A binder for this MoaD family protein, from Eubacteriales Family XIII. Incertae Sedis, has to satisfy two kinds of chemistry at once. The site offers greasy leucine, isoleucine and phenylalanine side chains on its strands, with lysines and arginines close by. Covering the greasy part means coming near those charges, which generally need water or a polar partner.

The target sequence is: MKIKYFAYYRQDTGRKSEELDLAPLTVLELLRYLGQRYGKRFSDRILYRGGEDINHQVIVLLNGRNIDFLQGNETIVQREDEVLLFPRIAGG

The starting design, a 66-residue minibinder, is: MREVVKVFAALFGAESEREAEYLAEQLGGFYEVYPEELVEGLAEYFGVDEDFLRRLFEEVVRERRQ

The predicted pose of the binder on its target:
């Protein structure tokens, strides 16, 4: 699966994108993995309540679609999927 | 915003105008601060021209400010 990082997430992870070789998992499980991979600063930005939920400041697109219109935290990411991560910006 | 919403729906695969409007609002806000980063990232992702995306997001931002 491919992950693309935008804005502050590029500084937190030190990269614009990466390819991960993971078995299919939920978006929440993926974000927990990334939080462990890149440390507390990034984890606190993308997760909430110790990793029980995705932070509302995160915009997650799975193959172009916002997971809010899919299954939210429980949306399955496949090996060939692409996930875009944006922080909420401007006015809000 | 009707034409912008239709373009967003087609590009992002949105299944309703509501979904497309939601996404346009979110990414419009991002564009206002990081215009080049957003255009470059999405152009690479979708395989479309950066100029096409600039025109699209300029329209989104213009409508937000009006």
């Amino acid at each position: 699966m491919k992950i693309k990082y935008f804005a502050y997430y590029r500084q937190d992870t030190g990269r614009k994108s990466e390819e991960l070789d993971l078995a299919p998992l939920t978006v929440l499980e993926l974000l927990r993995y990334l939080g462990q991979r890149y440390g507390k600063r990034f984890s606190d930005r993308i997760l909430y309540r110790g990793g029980e939920d995705i932070n509302h400041q995160v915009i997650v697109l799975l193959n172009g679609r916002n997971i809010d219109f899919l299954q939210g935290n429980e949306t399955i990411v496949q090996r060939e999927d692409e996930v875009l991560l944006f922080p909420r910006i401007a006015g809000g | 915003m009707r034409e912008v919403v239709k373009v967003f729906a087609a590009l992002f695969g949105a299944e309703s105008e509501r979904e497309a409007e939601y996404l346009a609002e979110q990414l419009g806000g991002f564009y206002e601060v990081y215009p080049e980063e957003l255009v470059e990232g999405l152009a690479e992702y979708f395989g479309v021209d950066e100029d096409f995306l600039r025109r699209l997001f300029e329209e989104v931002v213009r409508e937000r400010r009006q």

Every structure and outcome here is computed, and none has been tested at the bench. Each design is compared with its parent, the best design up to that point, and all mutations are in the binder.

## Design 1: Positions 22, 27, 34 and 41

What happens when p.Tyr22Arg, p.Leu27Asn, p.Tyr34Gly and p.Gly41Arg arrive together? The predicted effect is strongly negative, and no reliable pose emerges. In the parent, Tyr22 hydrogen-bonds to target Asp68 and rests on target Phe69, Leu27 meets target Phe86, and Tyr34 covers target Ala7 and Ile89. Gly41 only grazes target Phe6. Losing so much hydrophobic surface is a plausible cause, but no single mutation can be blamed.

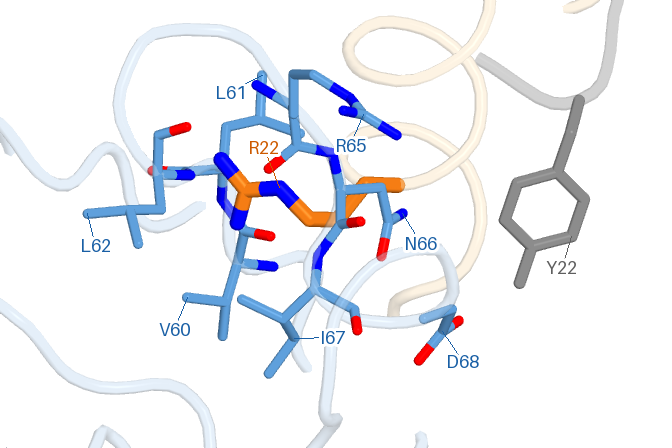
The p.Tyr22Arg variant laid onto the parent's pose near target Arg65, Asn66 and Asp68, with the old side chain gray, the new one orange and target residues blue. Dashes in these pictures mark polar contacts in a single prediction; the text goes by what most predictions agree on, which may be fewer bonds.

## Design 2: Position 13

How does p.Gly13Asp fare? It is inferior by the score. Both residues only brush target Arg65, so the contacts offer no explanation. This binder loop may prefer glycine's backbone freedom.

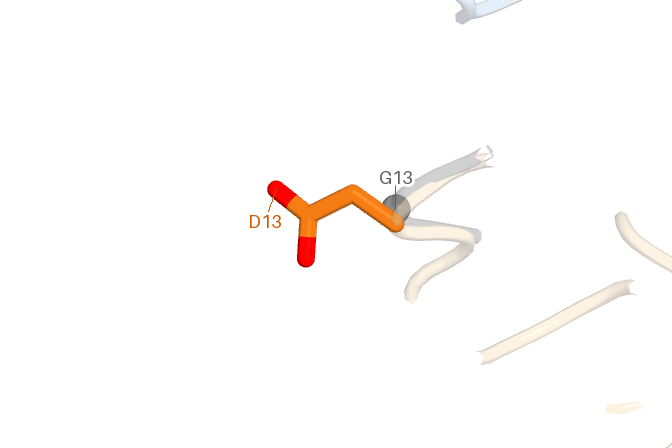
The p.Gly13Asp mutation, with no target residue near enough to draw.

## Design 3: Position 38

What does p.Leu38Pro do in the third helix? Its predicted effect is large and negative. Leucine lies against target Phe86, whereas proline merely skims target Phe6. Proline also lacks the backbone NH that helical hydrogen bonding uses, so it probably disturbs the helix as well as the contact.

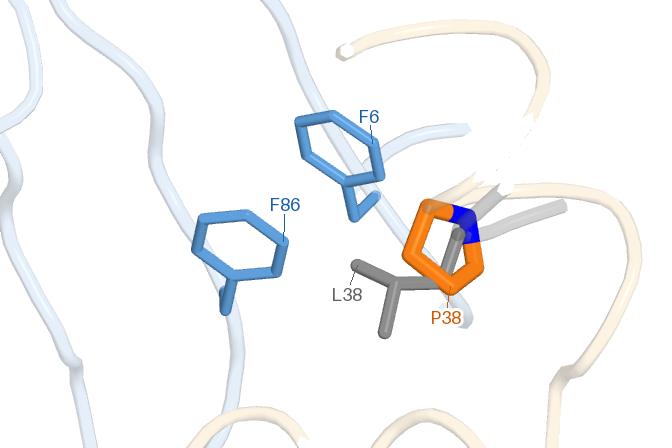
The p.Leu38Pro mutation beside target Phe6 and Phe86.

## Design 4: Position 19

And p.Glu19Ser, in the second helix? This design is far inferior by the score. Serine keeps the contact with target Phe69 but gives up glutamate's salt bridge to target Arg65. That charge pair may matter in this parent, and serine is also a poorer helix former.

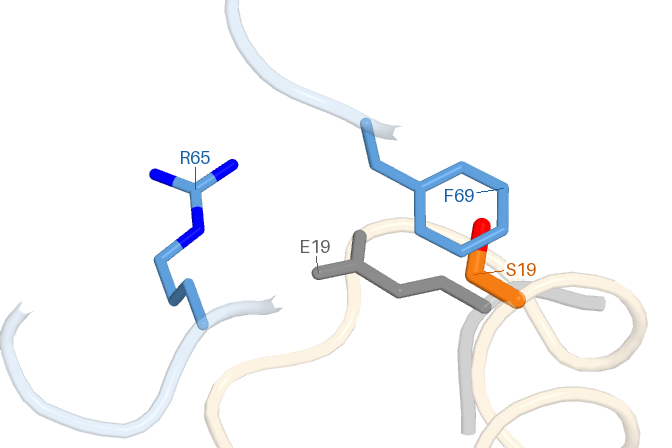
The p.Glu19Ser mutation with target Arg65 and Phe69.

## Design 5: Position 30

What comes of p.Phe30Lys? The predicted effect is sharply negative, leaving no trustworthy pose. In the parent, this ring on the second helix nestles among target Phe6, Ala7, Phe86, Pro87 and Ile89. Lysine would replace a broad nonpolar face with a flexible, charged chain, which likely suits that patch poorly.

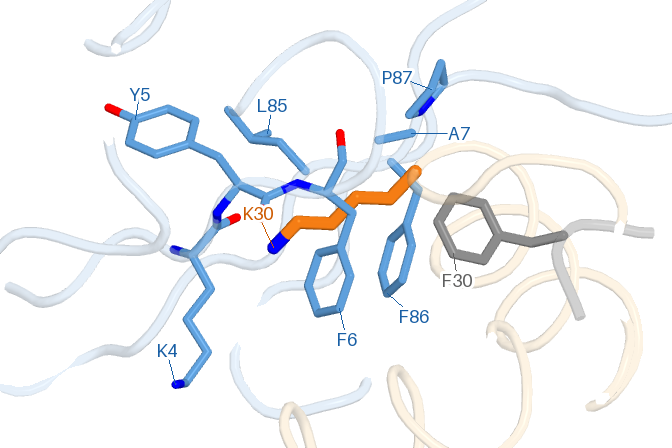
The p.Phe30Lys variant laid onto the parent's pose, near target Phe6, Ala7, Phe86 and Pro87.

## Design 6: Position 29

How does the neighbouring p.Gly29Arg compare? It is superior by the score and becomes the parent. Glycine hardly reaches target Ile89, while arginine lies along target Ile89 and Gly91 and hydrogen-bonds to the Gly91 backbone. Binder Val33 loses its own contact with target Ile89. The long side chain seems well suited to the target's glycine-rich tail, where backbone is exposed, and it may steady the binder's helix too.

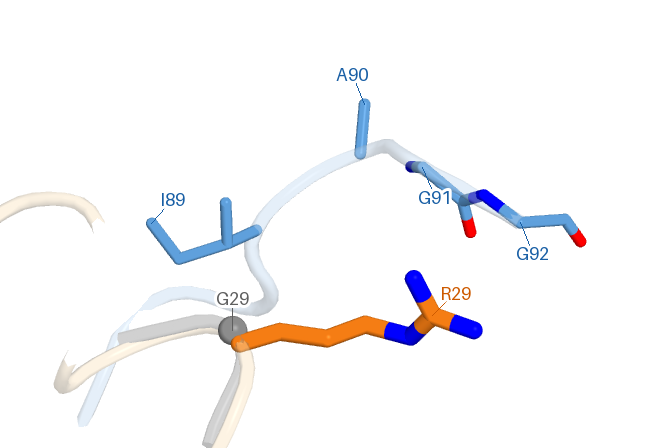
The p.Gly29Arg mutation alongside target Ile89, Ala90, Gly91 and Gly92.

## Design 7: Position 14

What is the effect of p.Ala14Leu, in the loop after the first helix? The predicted effect is negative. Alanine has no stable contact here, and leucine gains one with target Arg65. However, binder Glu15 loses both its packing and its salt bridge with that arginine, and binder Tyr34 lets go of target Ile89. The added contact appears to cost more than it brings.

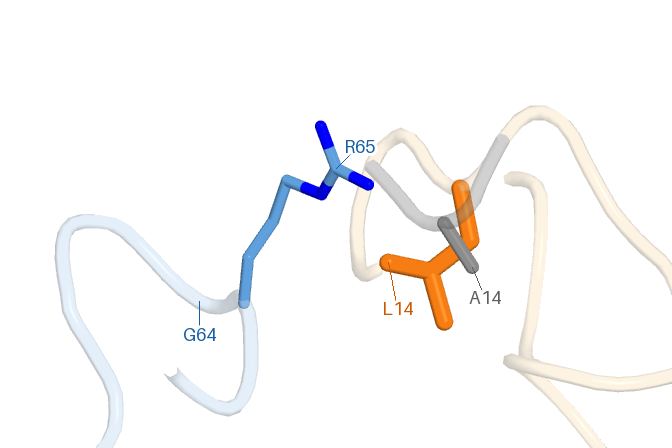
The p.Ala14Leu mutation next to target Gly64 and Arg65.

## Design 8: Positions 15, 26, 36 and 45

What about combining p.Glu15Pro, p.Gln26Asp, p.Glu36Asp and p.Tyr45Leu? The predicted effect is positive, and all four carry forward in the new parent.

Pro15 leaves target Arg65 for target Phe69, which binder Ala14 and Leu23 now touch too. Asp26 stays against target Ile59 and trades glutamine's hydrogen bond to target Asn66 for a salt bridge with target Arg88. Position 36 has no lasting contact either way. Leu45 keeps tyrosine's contacts with target Asn63, Glu82 and Leu84, drops target Lys4, and rests against target Gly64 instead of hydrogen-bonding to its backbone.

Elsewhere, binder Glu44 gains a salt bridge with target Lys2. The binder loses the links from Phe12 to target Gly64, Glu19 to target Arg65 and Tyr22 to target Asp68, so the Glu19 salt bridge is dispensable in this setting. The new charge pairs and nonpolar cover may compensate, though the credit cannot be divided among the mutations.

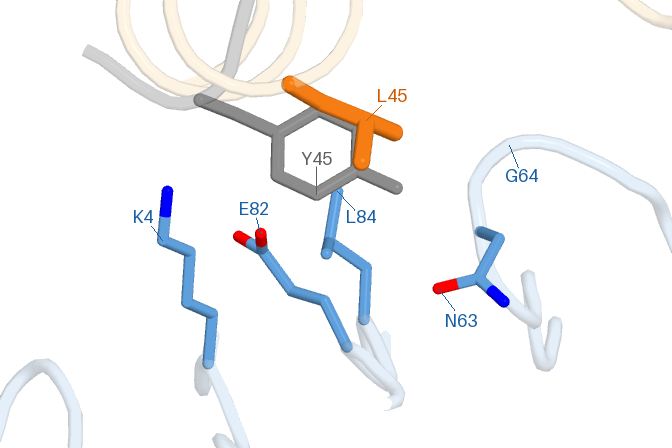
The p.Tyr45Leu mutation among target Lys4, Asn63, Gly64, Glu82 and Leu84.

## Design 9: Positions 26, 29, 42 and 44

Where do p.Asp26Asn, p.Arg29Gly, p.Leu42Met and p.Glu44Val lead? To a design that is much inferior by the score, with no dependable pose. The mutations remove the charges that pair Asp26 with target Arg88 and Glu44 with target Lys2 and Lys4, along with the Arg29 side chain that reaches target Gly91. Leu42 had only glancing contact with target Leu61 and Leu84. Lost charge pairing is a reasonable suspect, although it is not tested alone.

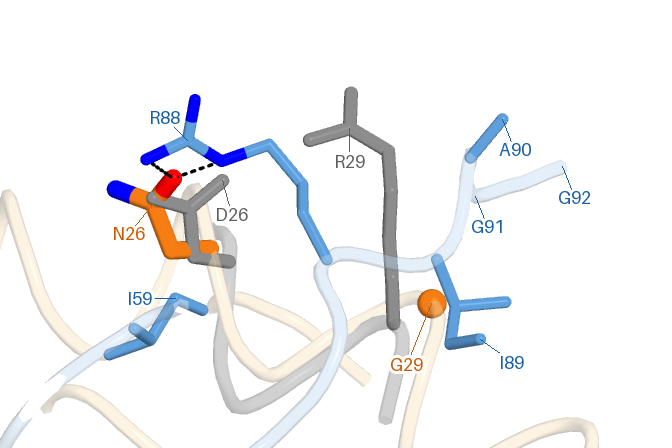
The p.Asp26Asn and p.Arg29Gly mutations near target Ile59, Arg88, Ile89 and Gly91.

## Design 10: Position 59

What follows from the charge reversal p.Glu59Arg? The predicted effect is about neutral, and the parent stays. Neither side chain on this fourth helix holds a contact with the target, which probably explains the indifference.

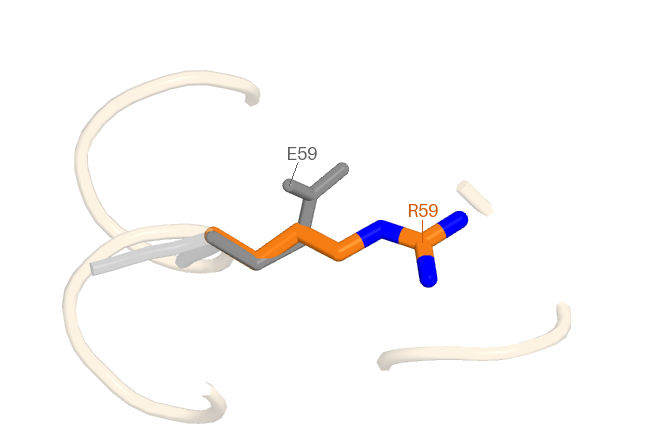
The p.Glu59Arg mutation, with no target residue within drawing range.

## Design 11: Positions 12, 27, 34 and 45

How do p.Phe12Leu, p.Leu27Ile, p.Tyr34Gly and p.Leu45Met work as a set? Their predicted effect is heavily negative, and the binder cannot be placed with confidence. In the parent, Phe12 meets target Leu61, Leu27 just brushes target Ile59, Tyr34 covers target Ala7 and Ile89, and Leu45 sits by target Leu84 and its neighbours. Three swaps are fairly conservative, whereas p.Tyr34Gly deletes a whole ring. It also appears in design 1, which raises suspicion without isolating it.

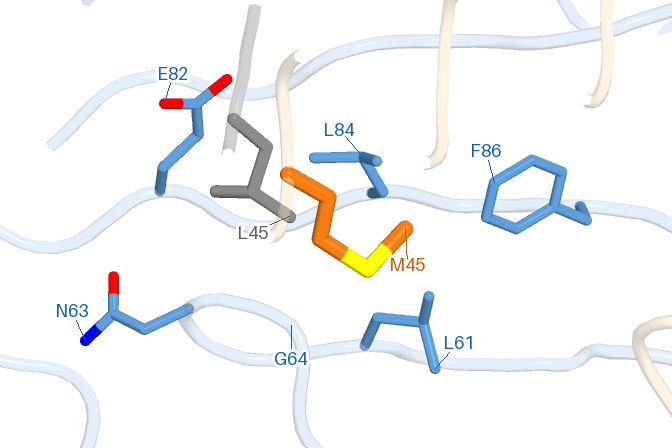
The p.Leu45Met variant laid onto the parent's pose, near target Leu61, Asn63, Gly64, Glu82 and Leu84.

## Design 12: Positions 14, 34, 37 and 49

What results from p.Ala14Leu, p.Tyr34Phe, p.Glu37Val and p.Asp49Ser? By the score, this design is inferior by a wide margin. Phe34 preserves tyrosine's contacts, and position 49 stays clear of the target. Val37 still touches target Phe6 but loses glutamate's salt bridge to target Arg10 and hydrogen bond to the target Ala7 backbone. Leu14 moves from target Phe69 to Arg65, and nearby contacts rearrange. The lost polar bonds and the shifted loop could both contribute.

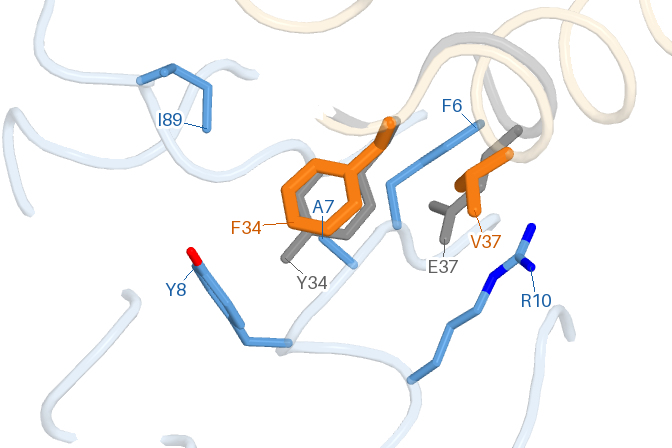
The p.Glu37Val and p.Tyr34Phe mutations with target Phe6, Ala7, Arg10 and Ile89.

## Design 13: Position 22

How does p.Tyr22His turn out? It is roughly level with the parent by the score and is not kept. Tyr22 no longer has a steady partner on the target, and histidine finds none, so there seems little to gain or lose.

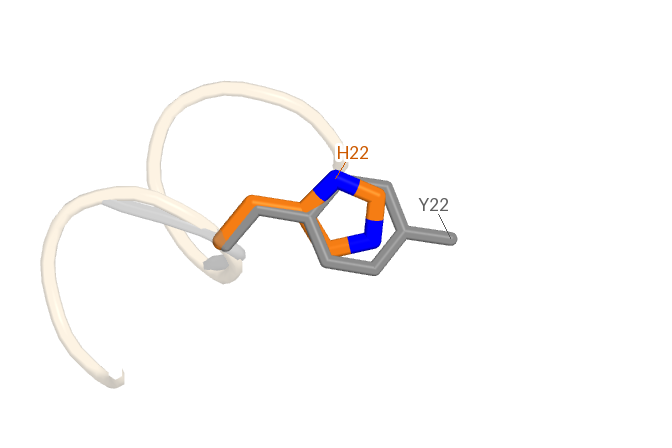
The p.Tyr22His mutation, with no target residue close enough to show.

## Design 14: Position 14

What does p.Ala14Leu do alone in the current parent? Its predicted effect is negative. Leucine contacts target Arg65 where alanine met target Phe69. Binder Pro15 follows it, Leu23 also leaves target Phe69, and Phe12 slips from target Leu61 to Gly64. Binder Glu19 regains its salt bridge with target Arg65, but that is not enough. As in design 7, extra bulk seems to displace useful neighbouring contacts. The smaller drop than in design 12 suggests that the other mutations there added to the damage.

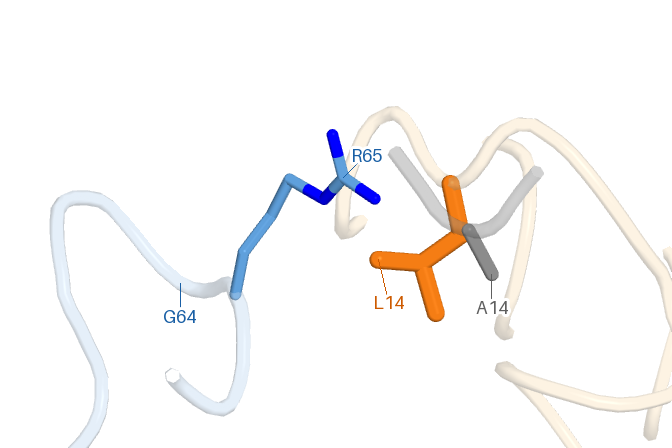
The p.Ala14Leu mutation by target Gly64 and Arg65, with the old binder laid onto the new pose.

## Design 15: Positions 12, 19, 37 and 38

What is the outcome of p.Phe12Leu, p.Glu19Pro, p.Glu37Arg and p.Leu38Ser? The design is greatly inferior by the score and has no credible pose. Arg37 would put a positive charge where glutamate paired with target Arg10, and Ser38 removes the greasy partner of target Phe86. Pro19 may strain the helix beside target Phe69, while Leu12 shrinks the side chain facing target Leu61. Any of these could contribute.

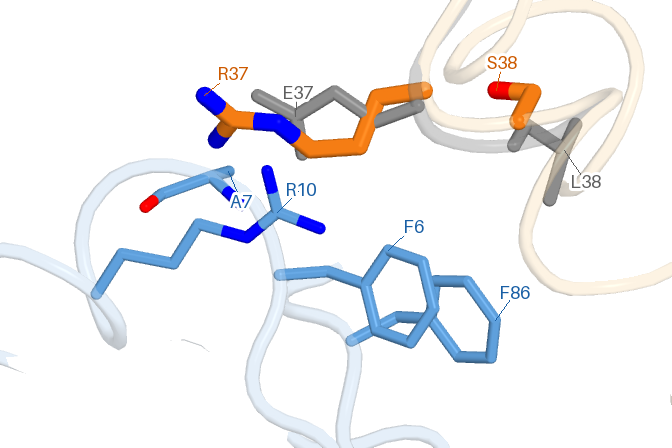
The p.Glu37Arg and p.Leu38Ser variant laid onto the parent's pose, near target Phe6, Ala7, Arg10 and Phe86.

## Design 16: Positions 14, 19, 29 and 45

What do p.Ala14Gly, p.Glu19Leu, p.Arg29Val and p.Leu45Ser produce? A large negative predicted effect. Leu19 keeps contact with target Phe69, but Gly14 scarcely reaches it and binder Leu23 loses it. Val29 touches target Ile89 in place of Gly91. Ser45 hydrogen-bonds to target Lys4 and Glu82 while abandoning leucine's packing around target Gly64 and Leu84. The new hydrogen bonds apparently cannot offset the combined losses.

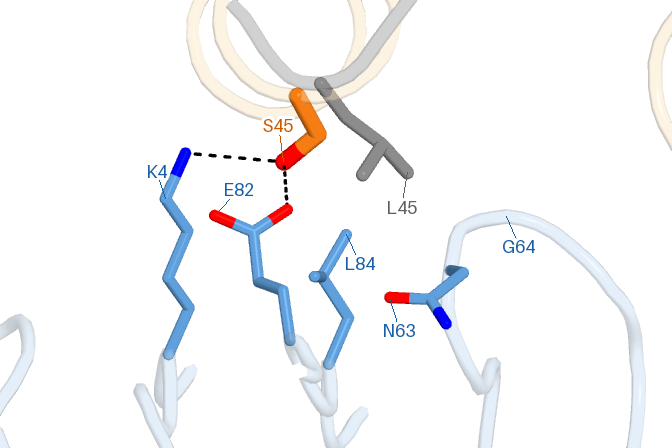
The p.Leu45Ser mutation among target Lys4, Asn63, Gly64, Glu82 and Leu84.

## What the target wants

The best design overall is design 8, which carries p.Glu15Pro, p.Gln26Asp, p.Gly29Arg, p.Glu36Asp and p.Tyr45Leu. It is superior to the start by the score, and its interface is predicted with confidence.

Its sequence is: MREVVKVFAALFGAPSEREAEYLAEDLGRFYEVYPDELVEGLAELFGVDEDFLRRLFEEVVRERRQ

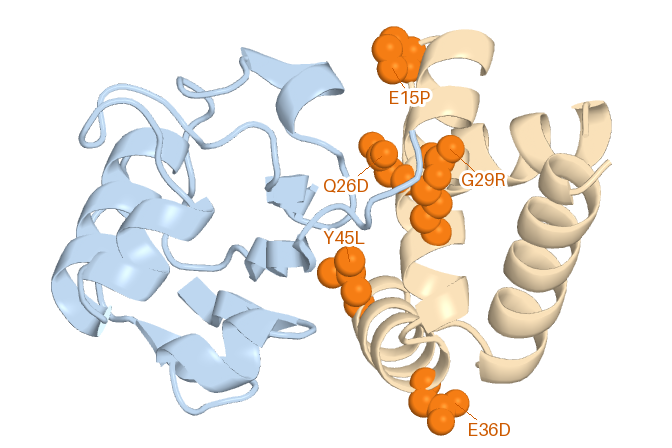
The whole final complex, with the target pale blue, the binder pale orange and the side chains that differ from the start as orange spheres.

The predictions favor a hydrophobic centre, with binder Phe30 in the patch around target Phe6 and Phe86, and Leu38 against target Phe86. Support, less directly tested, comes from a ring at binder position 34 over target Ile89, Phe12 on target Leu61, and Leu45 by target Leu84.

Around that centre, the favored design sets acids against the target's bases: Asp26 with target Arg88, Glu37 with target Arg10, and Glu44 with target Lys2 and Lys4. Binder Arg29 reaches the target's tail, while Ala14, Pro15, Glu19 and Leu23 gather around target Phe69. Binder positions 22 and 59 accept the swaps tried on this design.

The predictions disfavor lysine at binder position 30, proline at 38, serine at 19, aspartate at 13 and leucine at 14. A new contact is worth having only if the useful ones around it survive or are adequately replaced.